The target was a bacterial polymerase nucleotidyl transferase domain-containing protein, or one domain of it: MPVRSLNSSVLNWPDHHQVIDEFKKWAEKYKQVSNIIKIGYFGSYATSSYGVGSDLDVIIILNESDIPFNRRSTRFDLTSISVPADLVIYTEKEWNMMKNSKFHQYIENNAKWIK

The starting binder was an antibody Fv: VH: QVQLVESGAEVKKPGSSVKVSCKASGGDLKLDVFSWVRQAPGQGPEWMGGILPFLEFAKYAPKFQGRVTITADDFAGTVYMELSSLRSEDTAMYYCAKRSINVDDSGLDVWGKGTTVTVSS VL: QSVLTQPPSVSAAPGQKVTISCSGSSSNKHRSDMSWYQQLPGTAPKLLIYDYDKRPSGIPDRFSGSKSGTSATLGITGLQTGDEADYYCGTSDLPPGVTSVFGGGTKLTVL

Backbone model:
Amino acid sequence: MPVRSLNSSVLNWPDHHQVIDEFKKWAEKYKQVSNIIKIGYFGSYATSSYGVGSDLDVIIILNESDIPFNRRSTRFDLTSISVPADLVIYTEKEWNMMKNSKFHQYIENNAKWIK
Amino acid sequence: QVQLVESGAEVKKPGSSVKVSCKASGGDLKLDVFSWVRQAPGQGPEWMGGILPFLEFAKYAPKFQGRVTITADDFAGTVYMELSSLRSEDTAMYYCAKRSINVDDSGLDVWGKGTTVTVSS
Amino acid sequence: QSVLTQPPSVSAAPGQKVTISCSGSSSNKHRSDMSWYQQLPGTAPKLLIYDYDKRPSGIPDRFSGSKSGTSATLGITGLQTGDEADYYCGTSDLPPGVTSVFGGGTKLTVL
């Protein structure tokens, strides 16, 4: 959780390496879950364009899901990570259907996968 | 060519609901984002919400959250917008519009002609 | 949600050049493009420019777009009386995002 300094208008924001290490530690509990195909991060942390106020962008690819797309992220608790995190979750079928999209190409070019 | 046709004009009383349809024809529309955009007389276009049908993923502008529902029927090639608790200020031209999620297309490149919803006592 | 700011009106004589600016506060970290739309009286908006500077097929090259930081500019050269219209900038979230935002519009008068 970021906190505002009592003596400053500038937020104290965690170090980039700390955030990535926290994410990797968080992800360790999912490496053995067979329904989870891939876990990665993208956006500013993946392209070294992070700064004060940058959220961590997380992508997960599942083998399958019976949970609607817009509710999938509620199944994961990323509160152990010291910055806000945004999570987007696809099934492998959905991800393949998006193969020619701008977003798919952006992820292929920029994401860092840890699983 | 892809064409979008909204359902006919409607006159409604305050407090009621309206459901407008948008029939899409031509092309491969599975991966298109469909938007509903309204325009009150003398005003600019106002995005109400959108849907990506194959994910059943819809989002709404904060102003309309709780009053608008956007759905799609992939077999009919039709997108719907339902606006509830109508007020006189909802009187406007309502457009459906689409954009592709293809790498080369990112703007709202196809628009319907629009349909009028009039809310009056 | 982003707010896109445009001048309310611009004017120029036939044959001249005009530019229309669009600026916005960045509230969406994944914004992928800036588009420009022309709305002639009594018609639906029509896409003129996408991805800041690209023209769809059928749009004359006297319409151009450019990017400067978080701002965009629509340029129109060789103004014609038929160019008199409202012009809107707009953005759309990267797919799978479905959100779009429009600017308040600029009325172009050809004098």
């Amino acid at each position: 959780m970021p906190v505002r300094s009592l003596n400053s208008s500038v937020l104290n924001w965690p170090d980039h390496h700390q955030v990535i290490d926290e994410f990797k530690k968080w992800a360790e509990k999912y490496k053995q879950v067979s329904n989870i195909i891939k876990i990665g991060y993208f956006g500013s942390y993946a392209t070294s364009s992070y700064g004060v106020g940058s959220d961590l962008d997380v992508i997960i690819i599942l083998n399958e899901s019976d949970i609607p797309f817009n509710r999938r992220s509620t199944r994961f608790d990323l509160t152990s990570i010291s910055v806000p995190a945004d999570l987007v979750i696809y099934t492998e079928k959905e991800w393949n259907m998006m193969k020619n999209s701008k977003f798919h190409q952006y992820i292929e070019n920029n994401a860092k996968w840890i699983k | 060519q892809v064409q979008l046709v909204e359902s006919g004009a409607e006159v409604k009383k305050p407090g009621s609901s309206v459901k407008v349809s948008c029939k899409a024809s031509g092309g491969d529309l599975k991966l298109d984002v469909f938007s509903w955009v309204r325009q009150a007389p003398g005003q600019g276009p106002e995005w109400m919400g959108g849907i990506l049908p194959f994910l059943e993923f819809a989002k709404y502008a904060p102003k309309f959250q709780g009053r608008v529902t956007i759905t799609a029927d992939d077999f009919a090639g039709t997108v719907y917008m339902e606006l509830s608790s109508l007020r006189s200020e909802d009187t406007a031209m309502y457009y459906c519009a689409k954009r592709s999620i293809n790498v080369d297309d990112s703007g709202l490149d196809v628009w319907g002609k629009g349909t009028t919803v009039t809310v009056s006592s | 949600q982003s707010v896109l700011t445009q001048p309310p009106s611009v004017s120029a004589a036939p044959g001249q050049k005009v530019t229309i600016s669009c600026s916005g506060s960045s509230s969406n970290k994944h914004r992928s493009d800036m588009s420009w739309y022309q709305q002639l009286p009594g018609t639906a908006p029509k896409l003129l420019i996408y991805d800041y500077d690209k023209r769809p097929s059928g749009i004359p090259d006297r319409f151009s777009g450019s990017k400067s930081g978080t701002s965009a500019t629509l340029g129109i050269t060789g103004l014609q009386t038929g160019d008199e219209a409202d012009y809107y900038c707009g953005t759309s979230d990267l797919p799978p995002g479905v959100t779009s935002v429009f600017g308040g519009g600029t009325k172009l008068t050809v004098l």

Binder residues carry H: or L: for the heavy or light chain, and target residues have no prefix. Numbering runs sequentially along each chain. Every structure and binding effect described here was computed rather than measured.

The site combined helical surfaces with neighbouring loops and strands. In the starting model, CDR-H2 laid hydrophobic side chains against F69, N70, E94, M97 and M98, while CDR-H3 made backbone hydrogen bonds with N100 and K102. CDR-L3 rested on Y90, K102 and F103. CDR-L1 reached F42 and an acidic patch, where L:K29 formed salt bridges with D55, D57 and D86. Each design was built from the incumbent, the best binder so far, and compared with it.

Following H:F57->D and H:I101->T, design 1 showed impaired predicted binding and was discarded. H:F57 had lain against F69 and N70, while H:I101 had touched S101 and hydrogen-bonded to K102, backbone to backbone. The variant could not be placed reliably on the target. Both mutations traded hydrophobic surface for polarity, a plausible cost, but their effects could not be separated.

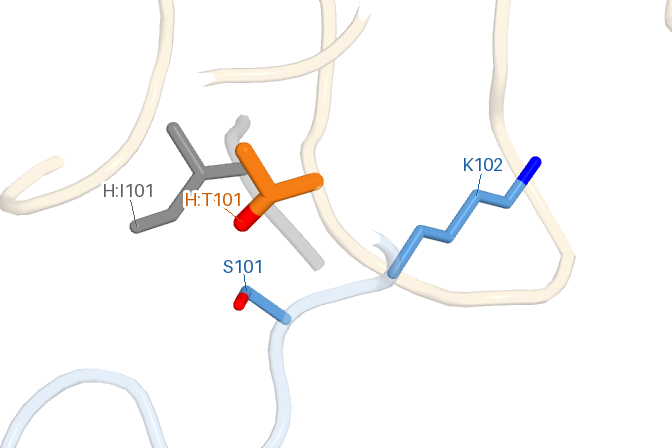
H:I101->T beside S101 and K102, with the old side chain in gray, the new one in orange and target residues in blue. Each close-up shows one of several predicted models, with close polar atoms joined by dashes; the text follows the consensus of the predictions, so the two can differ.

The L:H30->N variant, design 2, was predicted to bind worse and was dropped. Histidine had packed against F42 and hydrogen-bonded to D57. With asparagine there was no dependable model of the complex. An amide can still form hydrogen bonds, so the missing ring or shorter reach may have mattered.

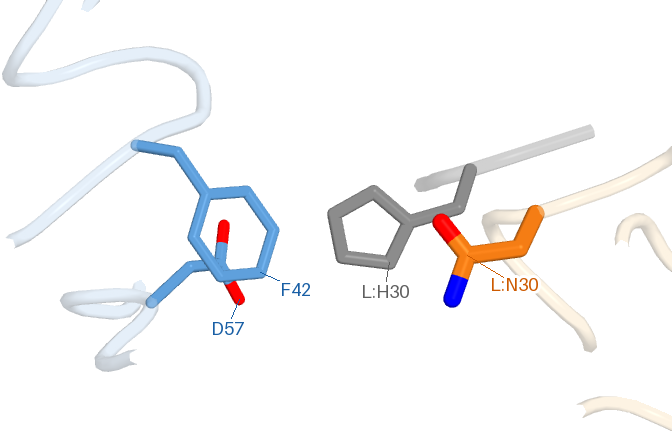
L:H30->N with F42 and D57.

Once H:F54->Y and H:F57->N were introduced in design 3, the Fv became a weaker binder in the prediction, and neither was kept. The original rings had covered E94, M97 and M98 from H:54, and F69 and N70 from H:57. The new binding geometry was uncertain. Either the added hydroxyl or the exchange of a ring for an amide could have disturbed this largely nonpolar packing.

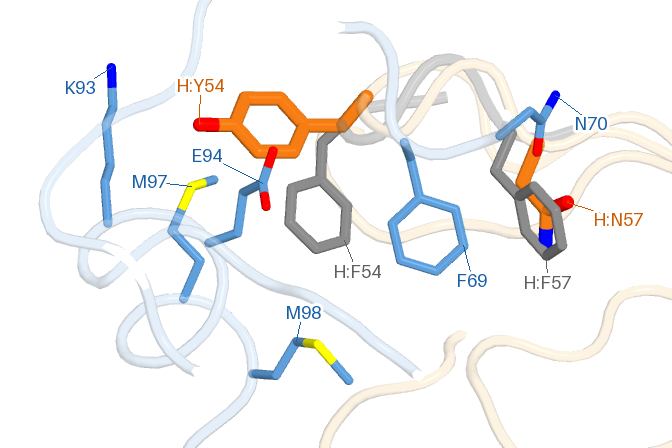
H:F54->Y and H:F57->N with F69, N70, E94, M97 and M98.

Following H:E56->R, design 4 showed essentially unchanged predicted binding. Neither side chain held a lasting contact with the target, which probably explained why reversing the charge mattered so little. The starting binder remained the incumbent.

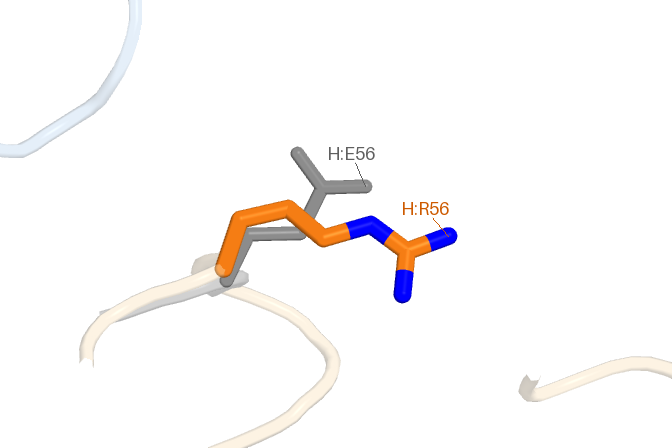
H:E56->R, with no target residue near enough to draw.

The L:D51->H variant, design 5, bound worse in the calculation and was rejected. The aspartate had only grazed K102, and the variant gave no trustworthy pose. A negative charge near that lysine may have been worth more than so light a contact suggested.

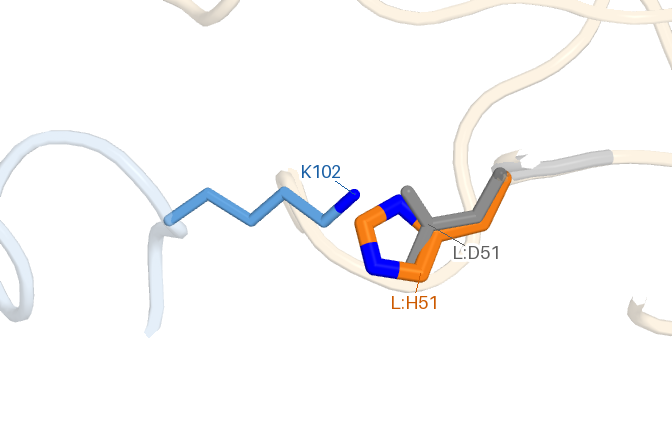
L:D51->H near K102, with the variant laid onto the earlier design's pose.

Once H:V103->S was introduced in design 6, the binder was predicted to be neither tighter nor weaker, and the incumbent stood. Valine had packed against S101, K102 and Q105 and shared a backbone hydrogen bond with N100, whereas serine merely brushed N100 and K102. H:I101 also left S101, and L:P96 left F103. In apparent compensation, H:N102 settled against N100 and hydrogen-bonded to the backbone of M97 and S101.

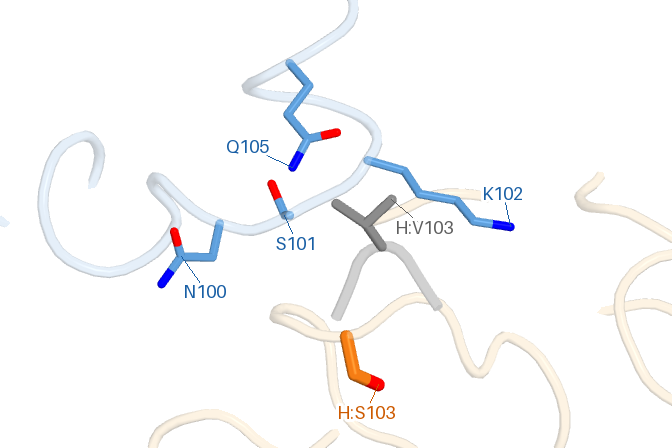
H:V103->S with N100, S101, K102 and Q105.

Following H:F57->M, design 7 showed impaired computed binding and was set aside. The packing on F69 and N70 gave way to an uncertain pose. Here H:57 was changed alone, and because methionine is also hydrophobic, the result suggested that this patch favored the flat, rigid aromatic ring itself.

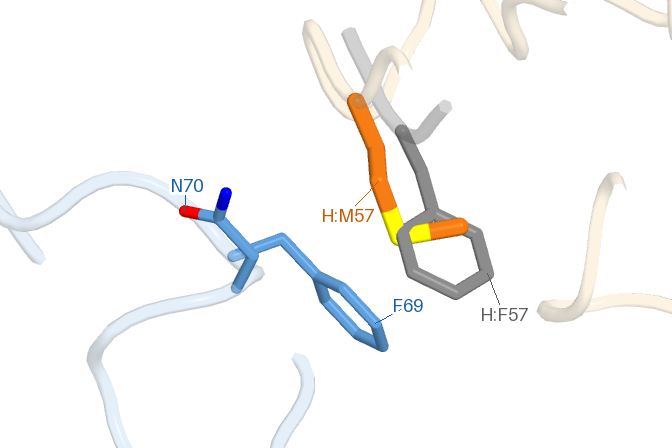
H:F57->M with F69 and N70.

The variant combining H:L31->Q, H:E56->R and H:V103->S, design 8, was predicted to bind better and became the incumbent. Glutamine at H:31 skimmed M97 as leucine had, H:56 still lacked a steady partner, and serine gave up the contacts of H:V103. H:N102 now packed against M98 and hydrogen-bonded to the backbone of M97 and N100, while H:I101 lost S101 and L:P96 lost Y90 and F103. These exchanges did not clearly explain the gain. The mutations at H:56 and H:103 had each been neutral alone, but H:L31->Q was never isolated, so the credit belonged to the combination.

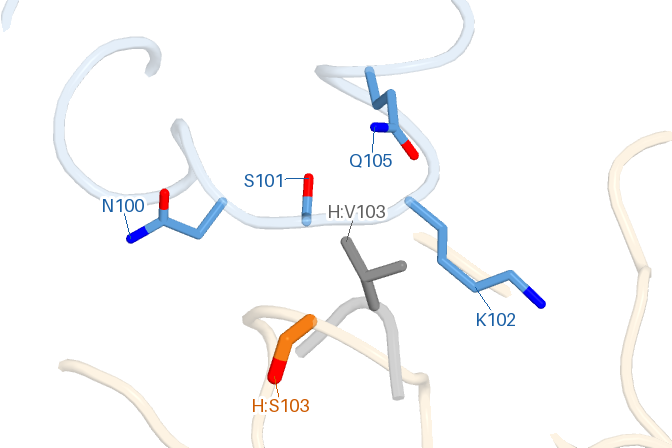
H:V103->S in design 8, with N100, S101, K102 and Q105.

Once H:F54->L and L:H30->Y were introduced in design 9, the Fv became a tighter binder in the model, and both were carried forward. Leucine retained the packing on E94 and M97 but not on M98. At L:30, histidine had rested on F42, whereas tyrosine met Y106. Pairing these aromatic rings may have helped, although neither mutation was tested alone.

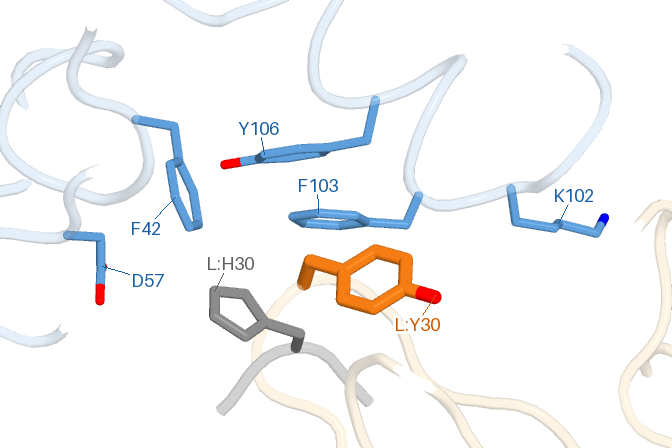
L:H30->Y with F42, D57, K102, F103 and Y106.

Following H:L55->I, design 10 showed severely impaired predicted binding and was discarded. Leucine had fitted against F69, Y90 and E94. Isoleucine kept F69 and E94 but missed Y90, and a new salt bridge from L:D33 to K102 did not make up the difference. The two side chains are isomers, so shape was the likely cause: branching next to the backbone seemed to suit this spot poorly.

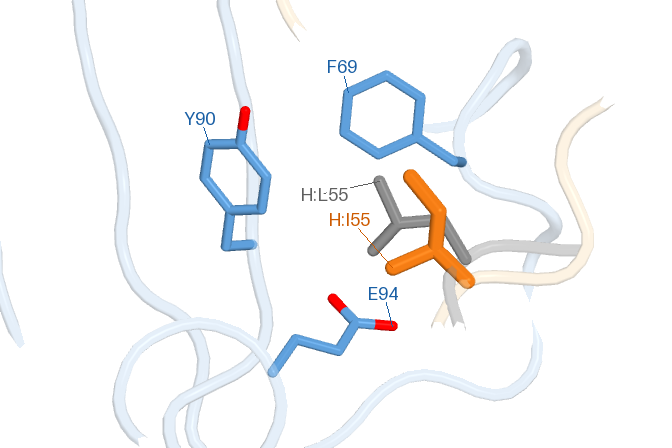
H:L55->I with F69, Y90 and E94.

The variant carrying H:K30->Y, H:F57->A and H:D105->W, design 11, was predicted to bind far worse and was dropped. H:K30 and H:D105 had made only glancing contact with M97 and K102, respectively, and the new complex could not be modelled with confidence. Removing the ring from F69 and N70 was a likely contributor, given design 7, though the bulky additions or the lost charge near K102 could also have hurt.

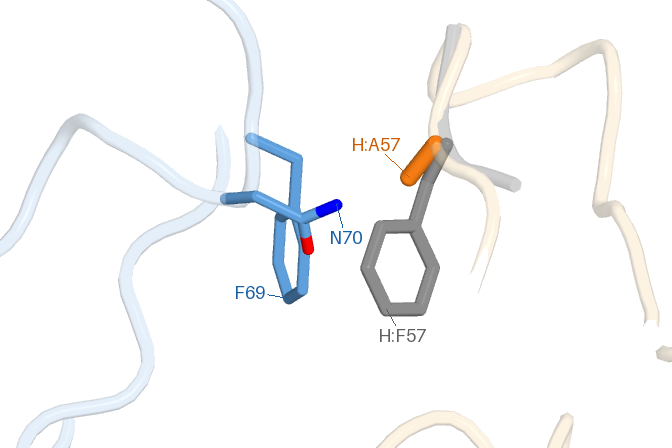
H:F57->A with F69 and N70.

Once L:R31->Y was introduced, design 12 became a tighter predicted binder and the new incumbent. Arginine had pressed against K102, bringing positive charges together. Tyrosine kept that packing and extended it to F103 and Y106, while L:S32 gained a backbone hydrogen bond to K102. The mutation probably both relieved repulsion and supplied an aromatic partner for the target's rings.

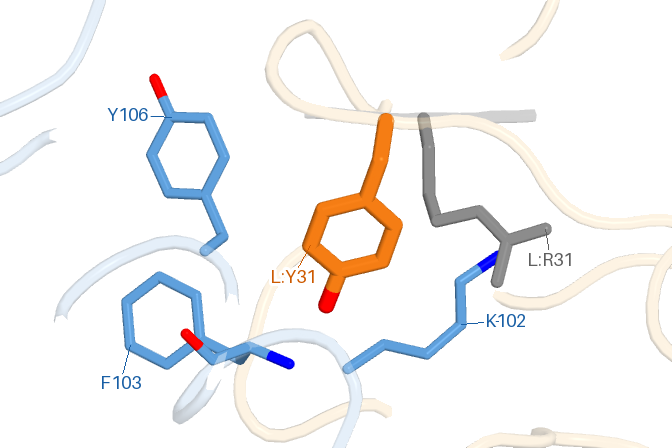
L:R31->Y with K102, F103 and Y106.

Following H:I101->V and L:Y31->W, design 13 showed impaired modelled binding and was not retained. Valine touched M98 as isoleucine had, and tryptophan, like tyrosine, met K102, F103 and Y106. However, the backbone hydrogen bond between L:S32 and K102 disappeared, perhaps because the larger indole shifted the loop.

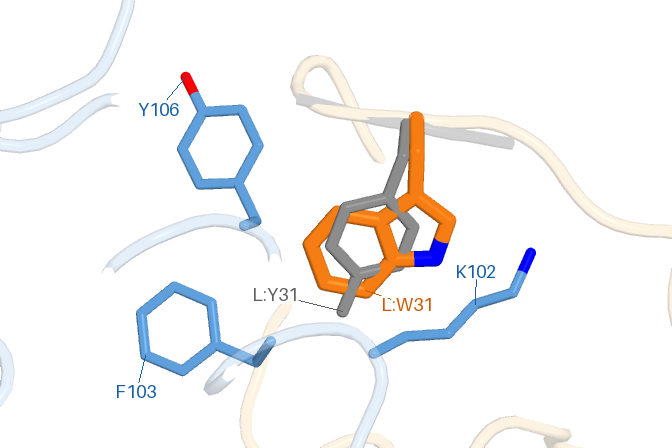
L:Y31->W with K102, F103 and Y106.

The H:I101->V variant, design 14, brought no clear predicted gain or loss, so isoleucine stayed. Packing on M98 persisted, and H:L54 now reached that methionine too. Since valine alone was tolerated, tryptophan was the likelier cause of the decline in design 13.

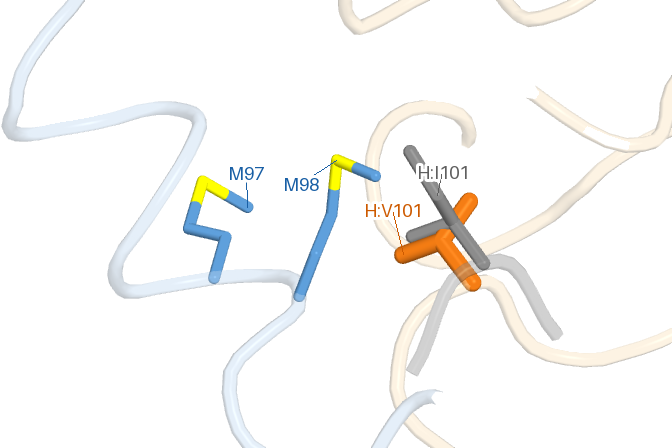
H:I101->V with M97 and M98.

Once H:I101->D, H:N102->R and H:D105->L were introduced, design 15 became a weaker predicted binder and was rejected. Aspartate at H:101 exchanged packing on M98 for packing and a backbone hydrogen bond with K102. H:N102 had nestled against M97, M98 and N100 and hydrogen-bonded to the backbone of K99 and N100, but arginine scarcely reached N100 and K102. Leucine at H:105 lost the slight contact with K102. Elsewhere, H:K30 and H:Q31 engaged M97, while H:L54 left E94. Losing a compact amide suited to the target's backbone was one plausible cost among several.

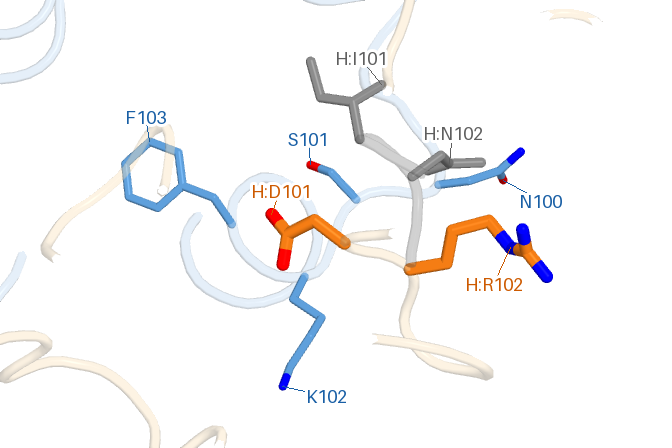
H:N102->R and H:I101->D with N100, S101, K102 and F103, the old binder laid onto the new pose.

Following H:L52->A, design 16 showed improved predicted binding and replaced the incumbent. Neither residue made steady contact with the target, so the effect was presumably indirect. H:R56 now lay against D66 and hydrogen-bonded to the backbone of I67, despite approaching the like-charged R72. Meanwhile, L:Y30 lost packing on G43 and D57, and L:Y31 on Y106. The smaller side chain may have let CDR-H2 settle closer to the target loop.

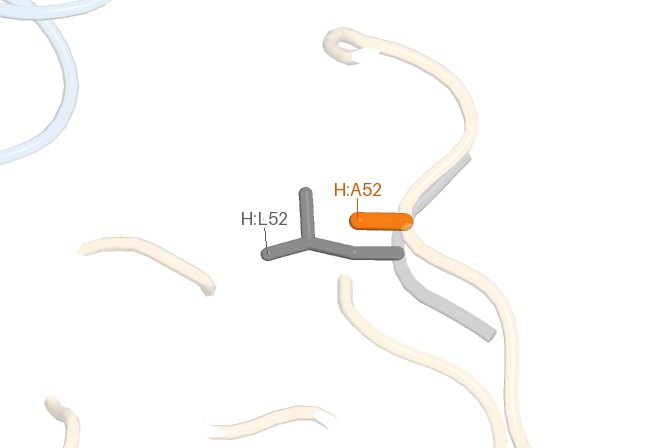
H:L52->A, with no target residue within drawing range.

Design 16 was the best overall and was predicted to bind far better than the start. It carried H:L31->Q, H:L52->A, H:F54->L, H:E56->R, H:V103->S, L:H30->Y and L:R31->Y.

Its sequence was: VH: QVQLVESGAEVKKPGSSVKVSCKASGGDLKQDVFSWVRQAPGQGPEWMGGIAPLLRFAKYAPKFQGRVTITADDFAGTVYMELSSLRSEDTAMYYCAKRSINSDDSGLDVWGKGTTVTVSS VL: QSVLTQPPSVSAAPGQKVTISCSGSSSNKYYSDMSWYQQLPGTAPKLLIYDYDKRPSGIPDRFSGSKSGTSATLGITGLQTGDEADYYCGTSDLPPGVTSVFGGGTKLTVL

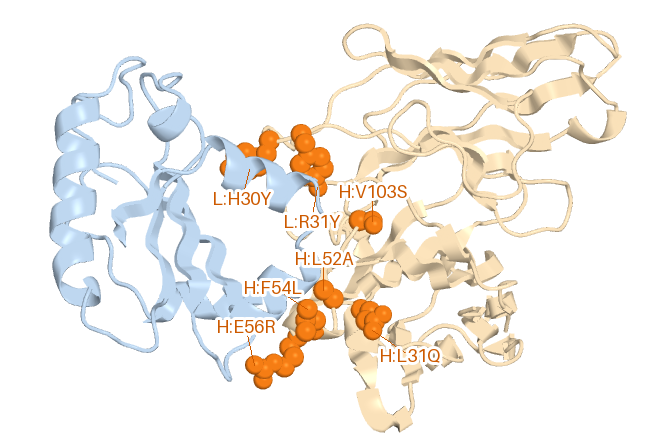
The whole final complex, with the target in pale blue, the binder in pale orange and side chains that differ from the start as orange spheres.

Taken together, the predictions favored a closely fitted hydrophobic CDR-H2: phenylalanine at H:57 against F69 and N70, leucine at H:55 against F69, Y90 and E94, and a nonpolar side chain at H:54 against E94 and M97. A small residue at H:52 was preferred, with H:R56 then bonding to the backbone of D66 and I67. In CDR-H3, either isoleucine or valine served at H:101 against M98, while H:N102 hydrogen-bonded along the backbone from K99 to S101.

In CDR-L1, the favored design placed tyrosines at L:30 and L:31, together covering F42, K102, F103 and Y106, while D57 took a hydrogen bond from L:Y30 and a salt bridge from L:K29. Around K102 the models favored acidic partners, with salt bridges from H:D105 and L:D51 and hydrogen bonds from H:D104 to the backbone of K102 and F103. They argued against removing the ring at H:57, and against isoleucine at H:55, asparagine at L:30, histidine at L:51, and arginine or probably tryptophan at L:31.